Designing a minibinder for A-type ATP synthase subunit E

The target, A-type ATP synthase subunit E: MTAEKIIQQIKKDSEKEKNQILDEAKKQASVIIKEAKKQAEKESEKILSDGKKQSENIDKIMISRANQEAKKEMMNAREKIIEECFIKAHHYLSTLNETKYRTMMTKLIKNGVKKLGKKCTILTSRDIDKEIAGNMGLKISGTVETSGGVILKSADGKITLDHTFDGILKRKKNEIRIKVGMLLFSE

The starting 63-residue binder: MKKKKKIKKLLKKLIKKLATWIIEYLEFLMGGGDGKKGKKKLEKLFAELRKLWREFKKARSKA

A model of the two together, with the target as the first chain:
Amino acid sequence: MTAEKIIQQIKKDSEKEKNQILDEAKKQASVIIKEAKKQAEKESEKILSDGKKQSENIDKIMISRANQEAKKEMMNAREKIIEECFIKAHHYLSTLNETKYRTMMTKLIKNGVKKLGKKCTILTSRDIDKEIAGNMGLKISGTVETSGGVILKSADGKITLDHTFDGILKRKKNEIRIKVGMLLFSE
Amino acid sequence: MKKKKKIKKLLKKLIKKLATWIIEYLEFLMGGGDGKKGKKKLEKLFAELRKLWREFKKARSKA
Repeated sequence: MTAEKIIQQIKKDSEKEKNQILDEAKKQASVIIKEAKKQAEKESEKILSDGKKQSENIDKIMISRANQEAKKEMMNAREKIIEECFIKAHHYLSTLNETKYRTMMTKLIKNGVKKLGKKCTILTSRDIDKEIAGNMGLKISGTVETSGGVILKSADGKITLDHTFDGILKRKKNEIRIKVGMLLFSE
Repeated sequence: MKKKKKIKKLLKKLIKKLATWIIEYLEFLMGGGDGKKGKKKLEKLFAELRKLWREFKKARSKA
């Protein structure tokens, strides 16, 4: 073996060892890069997922808010409809012709007498009421200033039946709102 | 604007029909609240009112 062959063998061994170190470094760098890419992908997926979830939550809030606003508008429209209807009903009752007023008042006074007894007294609002009361043998104790109808009092004065149009509408307003509200809410 | 005019027209019809129903209901109660003809009349008016309300809701929901 010549000195030149020994030096060549030492260089070969050194280059083989250098290549092993470089291959191990490349493997470690590849692992580090692969893990960094995997972590970056996880973080990117989380950011996108969180953003999507937040967007979905904002959409749900906006839809809920829109639905609540629509309910408020519908309730306001219902209230206006009902109030206008009561105004129209009051006007209709206040402007009844004599024939219709007489028919209605005969029924109202008879119903009041049935509840209070024949010895009850009556407060009248129109001359027609006095005629009806007289025909029934009722004592007229005075007058009431109102759009129409009568007030009946028991013989002892302790029970008062307000059969004026204003009184009837006021007492029936809540009942009618419930009936109409069932119509409106059932939809 | 055409949609808003249709809604206003339906609302006027609804108010008129509901006022008619209220008046008929009050007259029914004043008569004792048990007449068969009065009951049928109120039921017919209420059905017409329900139909008109559905038309009003449909017109508003498309807005």

The site is mostly helical and spans two stretches of the target, Ile81 to Asn111 and Ile168 to Glu187. The binder's first helix lies against both, while its second meets the target's end, around Leu183. Every structure and binding outcome here comes from computation, and nothing has been measured.

1. What does L18K/R60A do to the starting design? This mutant is predicted to bind far worse, so the start remains the running best. Binder Leu18 sits against target Cys85 and Val180, while binder Arg60 only grazes target Met74. The mutant cannot be placed reliably on the target. Burying a charged lysine in a nonpolar patch is the likely problem, though the swaps are not tested separately.

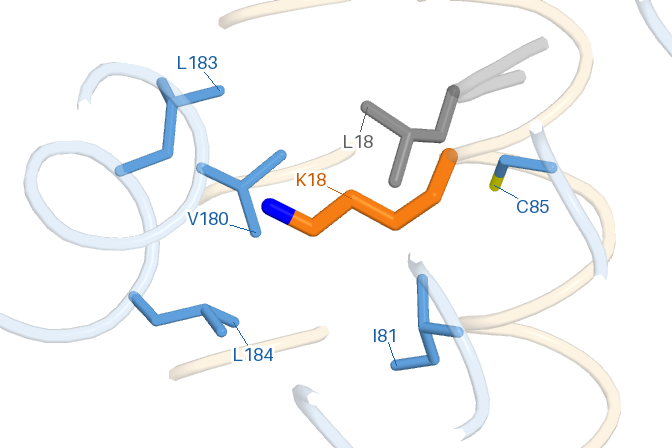
L18K is shown with the old side chain in gray, the new in orange, and target residues including Cys85 and Val180 in blue. Here and below, any dashes link polar atoms that lie close in one sampled model; the description keeps to bonds found in a majority of the models.

2. How does A19F, in the first helix, fare? It ranks about the same and is not kept. Alanine touches target Cys85 and Lys88, whereas phenylalanine meets Lys88, Ala89 and Tyr92. There seems to be room for a ring, but no net reward.

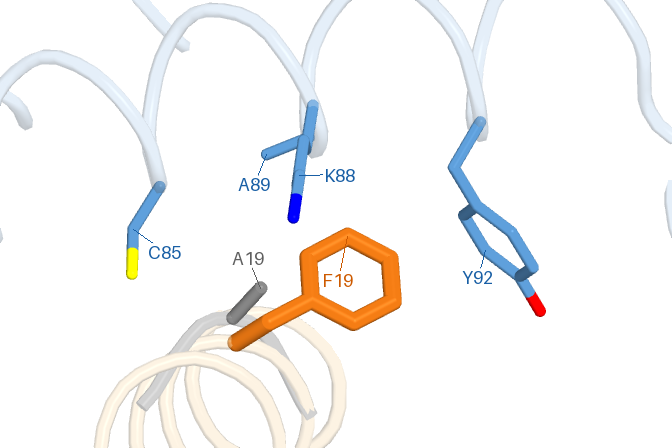
A19F is shown with target Cys85, Lys88, Ala89 and Tyr92.

3. What follows from F46Q, in the second helix? The mutant is predicted to bind better and becomes the running best. Glutamine rests on target Leu183 as phenylalanine does, and binder Leu18 gains contact with target Leu184. An aromatic ring appears unnecessary here, although the contacts at position 46 do not explain the gain.

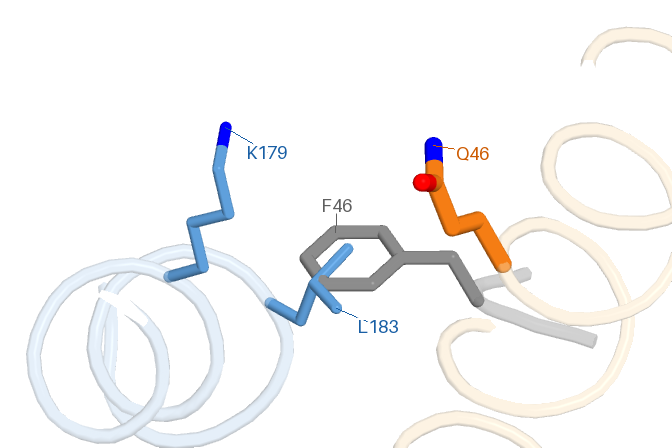
F46Q appears beside target Lys179 and Leu183.

4. Does T20R/I23V help or hurt? It is expected to help, and both first-helix swaps are carried forward. Binder Thr20 has no lasting partner, but arginine reaches target Tyr92. Valine keeps isoleucine's contacts with target Ala89 and Tyr92 and adds Leu93. Binder Ala19 also gains target Ala89 and Tyr92, and binder Leu26 gains target Ile168. The helix may settle more snugly, though neither swap can be credited alone.

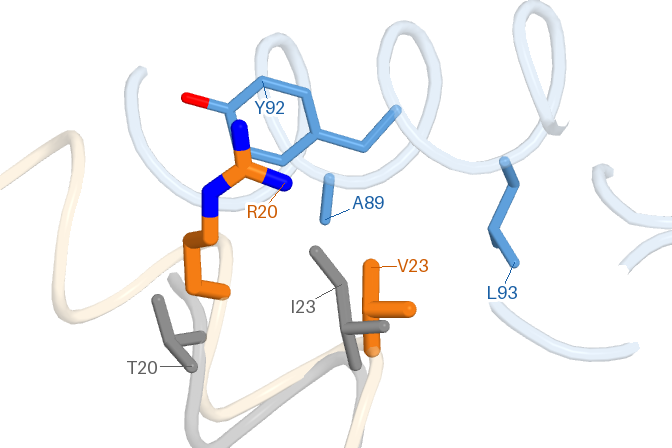
T20R/I23V is shown with target Ala89, Tyr92 and Leu93.

5. Where does K16Q/Q46E rank? It comes out about level with the running best, which stays. Binder Lys16 brushes target Lys88 and Tyr92, while glutamine settles against Lys88. At binder position 46, glutamate preserves the contact with target Leu183, suggesting that this spot tolerates a charge.

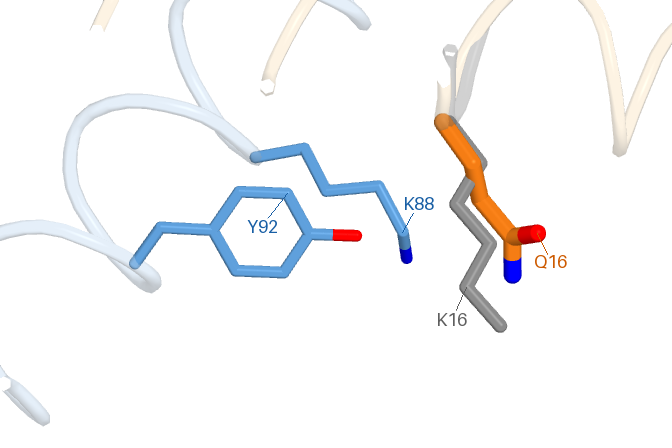
K16Q appears beside target Lys88 and Tyr92.

6. What is the effect of I15F, in the first helix? It is predicted to destabilize the complex greatly and is dropped. Isoleucine lies against target Glu84, Cys85 and Lys88; phenylalanine trades Cys85 for Ile81. Binder Ala19 also loses target Cys85 and Tyr92. The larger ring probably fits poorly and disturbs the seating of the next helical turn.

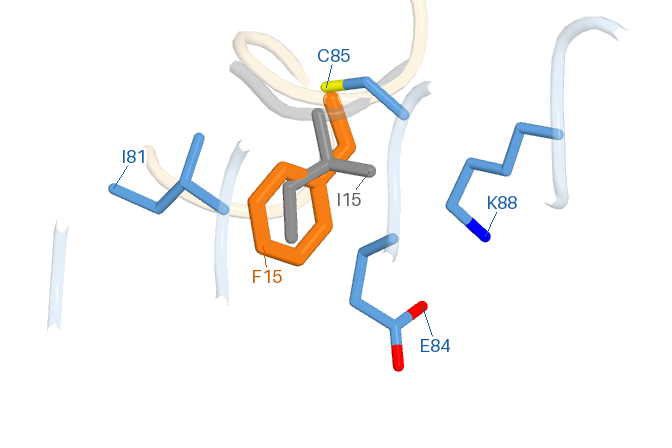
I15F is shown among target Ile81, Glu84, Cys85 and Lys88.

7. How does M30I/L49I compare? It is expected to be a stronger binder and becomes the running best. Near the end of the first helix, Ile30 retains methionine's contacts with target Met104 and Leu108, adds Lys107, and recovers a backbone hydrogen bond to Asn111 seen at the start. In the second helix, Ile49 only skims target Leu183, on which Leu49 rests. Binder Trp21 gains that leucine and binder Arg50 loses it, while binder Ala19 loses target Cys85. A closer fit at position 30 is a plausible cause, but neither swap is isolated.

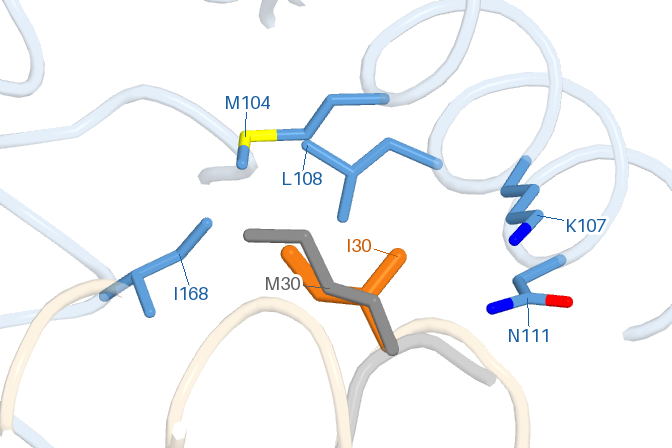
M30I is shown with target Met104, Lys107, Leu108, Asn111 and Ile168.

8. What happens with W53F, in the second helix? Predicted binding is about the same, so tryptophan stays. Both rings lie against target Leu184 and Phe185, but phenylalanine cannot donate tryptophan's hydrogen bond to the Leu184 backbone. Nonpolar contact seems to matter more here than that bond.

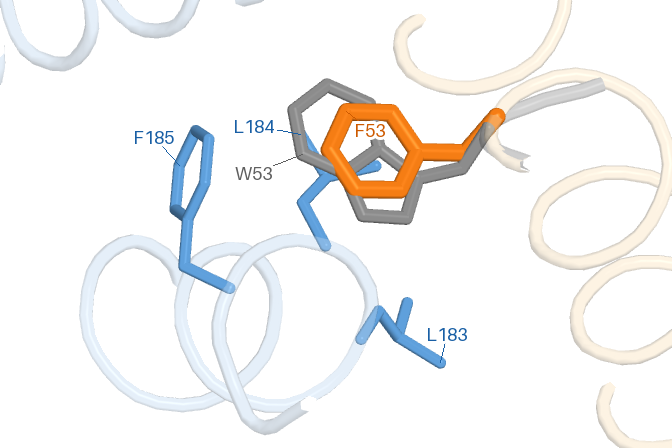
W53F appears beside target Leu183, Leu184 and Phe185.

9. How does I15Y/I22L turn out? It ranks far worse and is discarded. Tyrosine keeps target Glu84 but exchanges Cys85 for Ile81 and Lys88. Leucine retains isoleucine's contacts with target Cys85, Ala89 and Ile176 and adds Phe86. Binder Arg50 regains target Leu183, but binder Lys16, Arg20 and Leu26 lose target Lys88, Tyr92 and Lys172, respectively. The resemblance to I15F points to the ring at position 15, without clearing I22L.

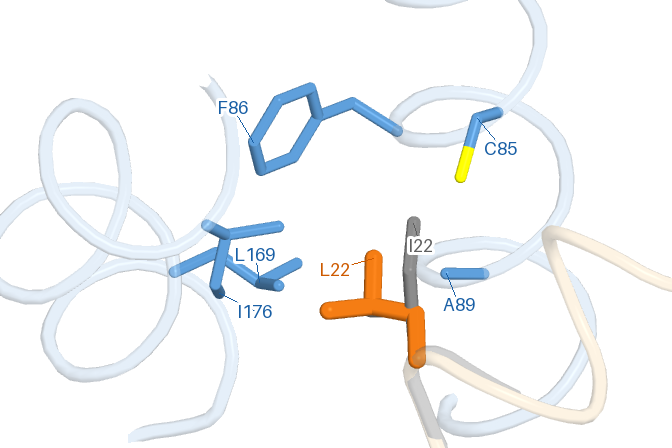
I22L is shown among target Cys85, Phe86, Ala89, Leu169 and Ile176.

10. What comes of G31L/W53F? The pair is expected to make little difference and is not adopted. Leucine turns glycine's glancing touch on target Lys107 into a steady contact, and phenylalanine again keeps target Leu184 and Phe185 without the hydrogen bond. Binder Ile22 gains target Phe86, and binder Leu26 gains target Ile176. However, binder Ile30 loses its bond to target Asn111, and binder Lys41 approaches the like-charged target Lys100. Gains and losses may cancel.

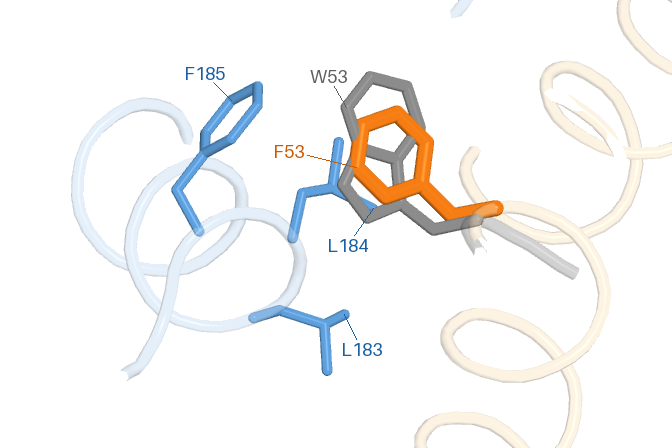
W53F is shown with target Leu183, Leu184 and Phe185.

11. Where does A19G/A59V stand? It ranks roughly even, leaving the running best in place. Without alanine's methyl group, position 19 only grazes target Lys88, Ala89 and Tyr92, while position 59 has no steady partner either way. Binder Ile22 gains target Phe86, binder Ile15 loses target Cys85, and binder Glu27 loses its salt bridge to target Lys100. The interface apparently absorbs these shifts.

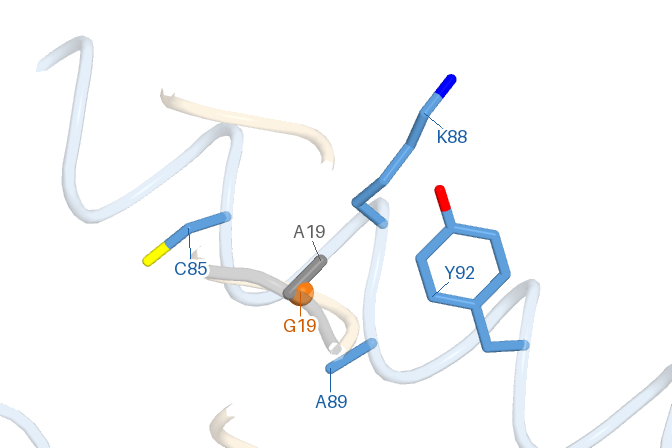
A19G appears with target Cys85, Lys88, Ala89 and Tyr92.

12. What does K16Q do alone? The mutant is predicted to bind about as well and is not kept. In the running best, Lys16 now leans on target Lys88, whereas glutamine only brushes Lys88 and Tyr92. That contact may be worth little, perhaps because it brings positive charges together.

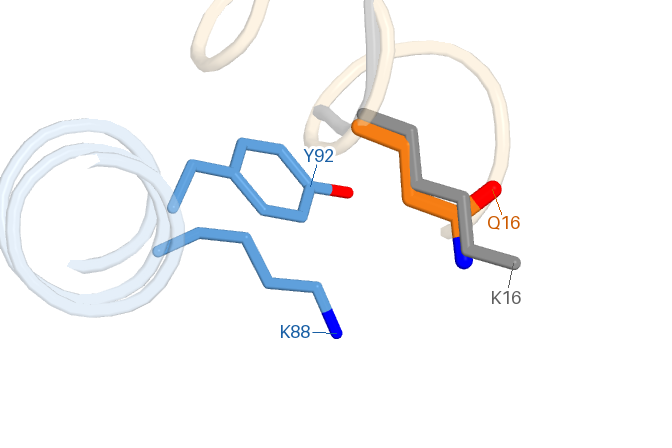
K16Q is shown with target Lys88 and Tyr92.

13. How does A19G/E27R fare? Its rank is essentially unchanged, and neither swap is retained. Glycine again loosens contact around target Ala89. Arginine keeps glutamate's contact with target Met104 but cannot form its salt bridge to Lys100. Binder Ile22 gains target Phe86, while binder Ile15 and Lys16 lose target Cys85 and Lys88, respectively. The contacts do not explain why these losses cost so little.

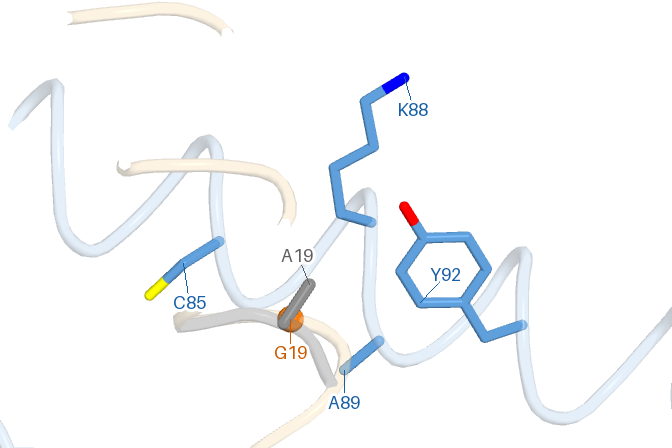
A19G is shown beside target Cys85, Lys88, Ala89 and Tyr92.

14. And E27R by itself? It is expected neither to help nor to hurt appreciably, so glutamate stays. Contact with target Met104 survives, and the salt bridge to target Lys100 disappears. Salt bridges often yield little net energy because water competes for both charges, which may be the case here.

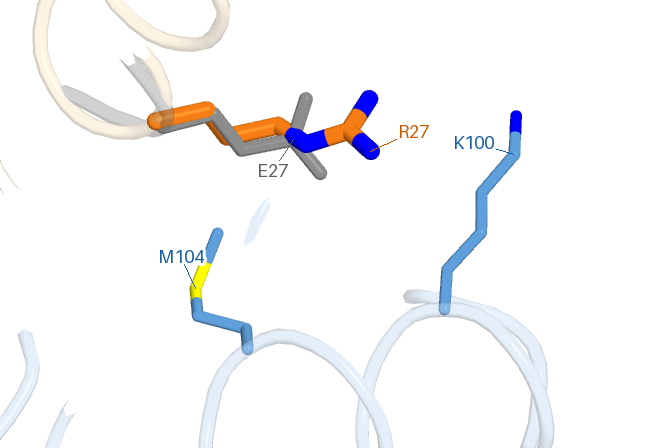
E27R appears with target Lys100 and Met104.

15. What about A19G by itself? It ranks alongside the running best without replacing it. Contact with target Lys88, Ala89 and Tyr92 fades, and the shifts elsewhere match those of A19G/A59V. Since both glycine and phenylalanine have matched alanine, binder position 19 seems fairly indifferent to size.

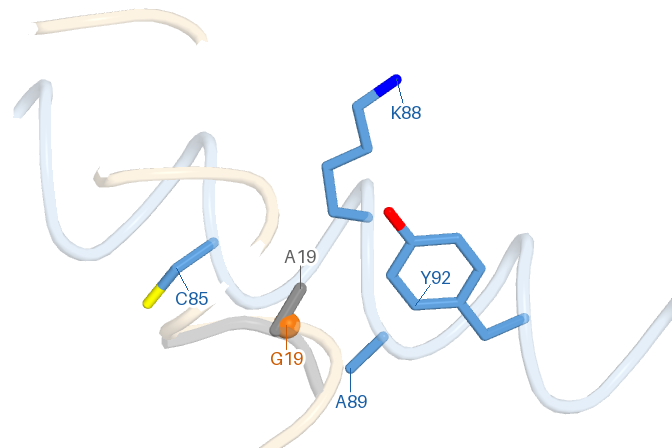
A19G is shown among target Cys85, Lys88, Ala89 and Tyr92.

16. What does L26V/E27K do to the complex? Predicted stability hardly changes, and the running best stays. The shorter valine keeps target Ile168 but gives up leucine's contacts with Leu169 and Lys172. Lysine keeps target Met104 without the salt bridge to Lys100, and binder Lys16 loses target Lys88. This end of the first helix appears forgiving.

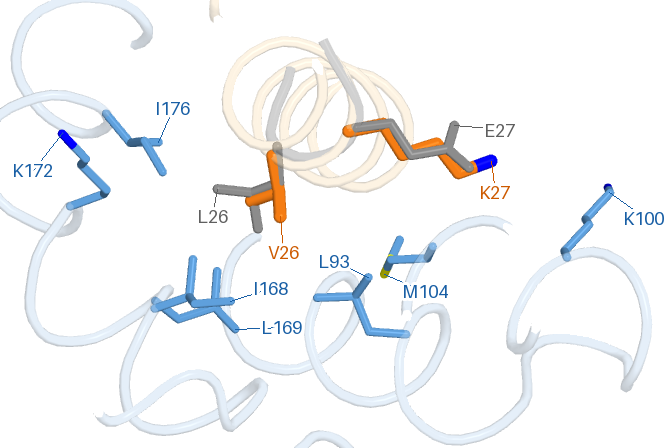
L26V/E27K is shown with target residues including Lys100, Met104, Ile168, Leu169 and Lys172.

17. How does L26I compare? It is expected to be about as strong a binder and is not carried forward. Isoleucine keeps target Ile168 and Leu169 and exchanges Lys172 for Ile176. This nonpolar patch seems to accept several aliphatic shapes.

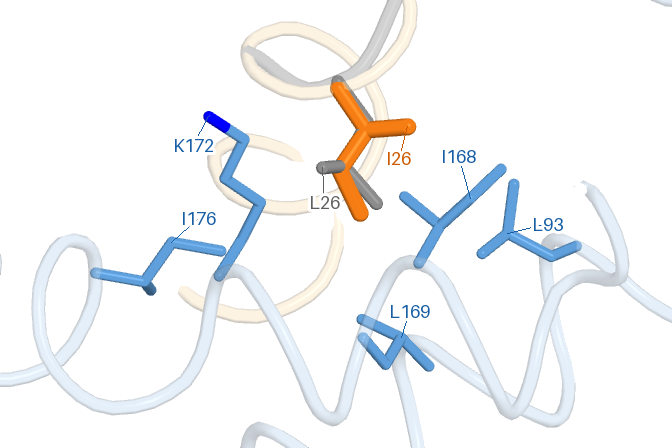
L26I appears among target Leu93, Ile168, Leu169, Lys172 and Ile176.

18. What results from I15R/L18F? The mutant is predicted to bind far worse and is dropped. Arginine keeps target Glu84 and Cys85 and forms a salt bridge with Glu84. Phenylalanine keeps leucine's contacts with target Cys85, Val180 and Leu184 and adds Leu183, while binder Ile22 gains target Phe86. These added contacts do not explain the result. Crowding by the larger side chains is possible, but the blame cannot be assigned to either swap.

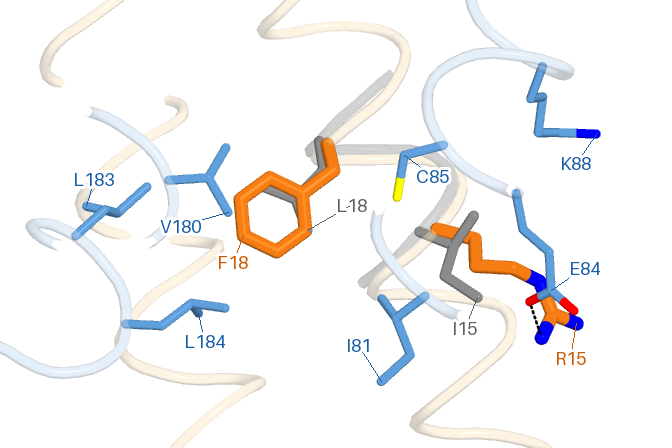
I15R/L18F is shown with target residues including Glu84, Cys85, Val180, Leu183 and Leu184.

The overall best is mutant 7, which carries T20R/I23V/M30I/F46Q/L49I. It ranks far better than the start, and its interface is predicted with confidence.

Its sequence: MKKKKKIKKLLKKLIKKLARWIVEYLEFLIGGGDGKKGKKKLEKLQAEIRKLWREFKKARSKA

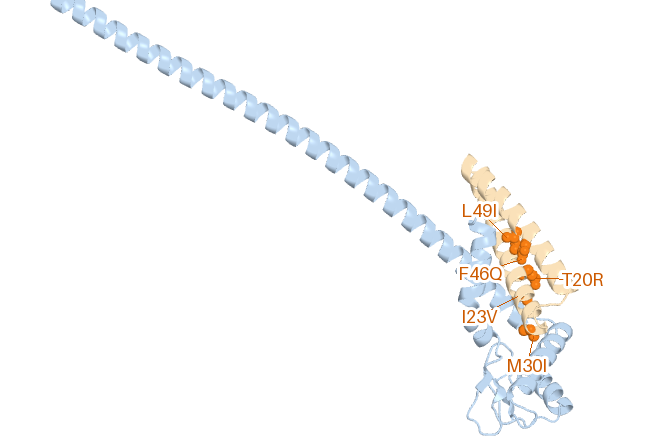
The final complex is shown with the target in pale blue, the binder in pale orange, and the side chains that differ from the start as orange spheres.

The predictions favor a binder whose first helix lays a largely nonpolar face across the site. Binder Ile15, Leu18 and Ile22 surround target Cys85 and are best left as medium-sized aliphatic residues. Binder Trp21 and Tyr25 cover the target from Glu175 to Leu183, with the tyrosine hydrogen bonding to Glu175, though neither is varied. Binder Arg20 and Val23 are favored together beside target Tyr92, as is binder Ile30, against target Met104, Lys107 and Leu108, when paired with binder Ile49. On the second helix, the predictions prefer polar glutamine to phenylalanine at position 46 and accept either tryptophan or phenylalanine at 53, against target Leu184 and Phe185.

Binder positions 16, 19, 26 and 27 tolerate the swaps tried, including charge reversal at 27. The clearest thing to avoid is an aromatic ring at binder position 15. Arginine there, lysine or phenylalanine at 18, and leucine at 22 are also suspect, although each appears only in a double mutant. Around target Cys85, predicted binding seems to depend more on fit than on added contacts.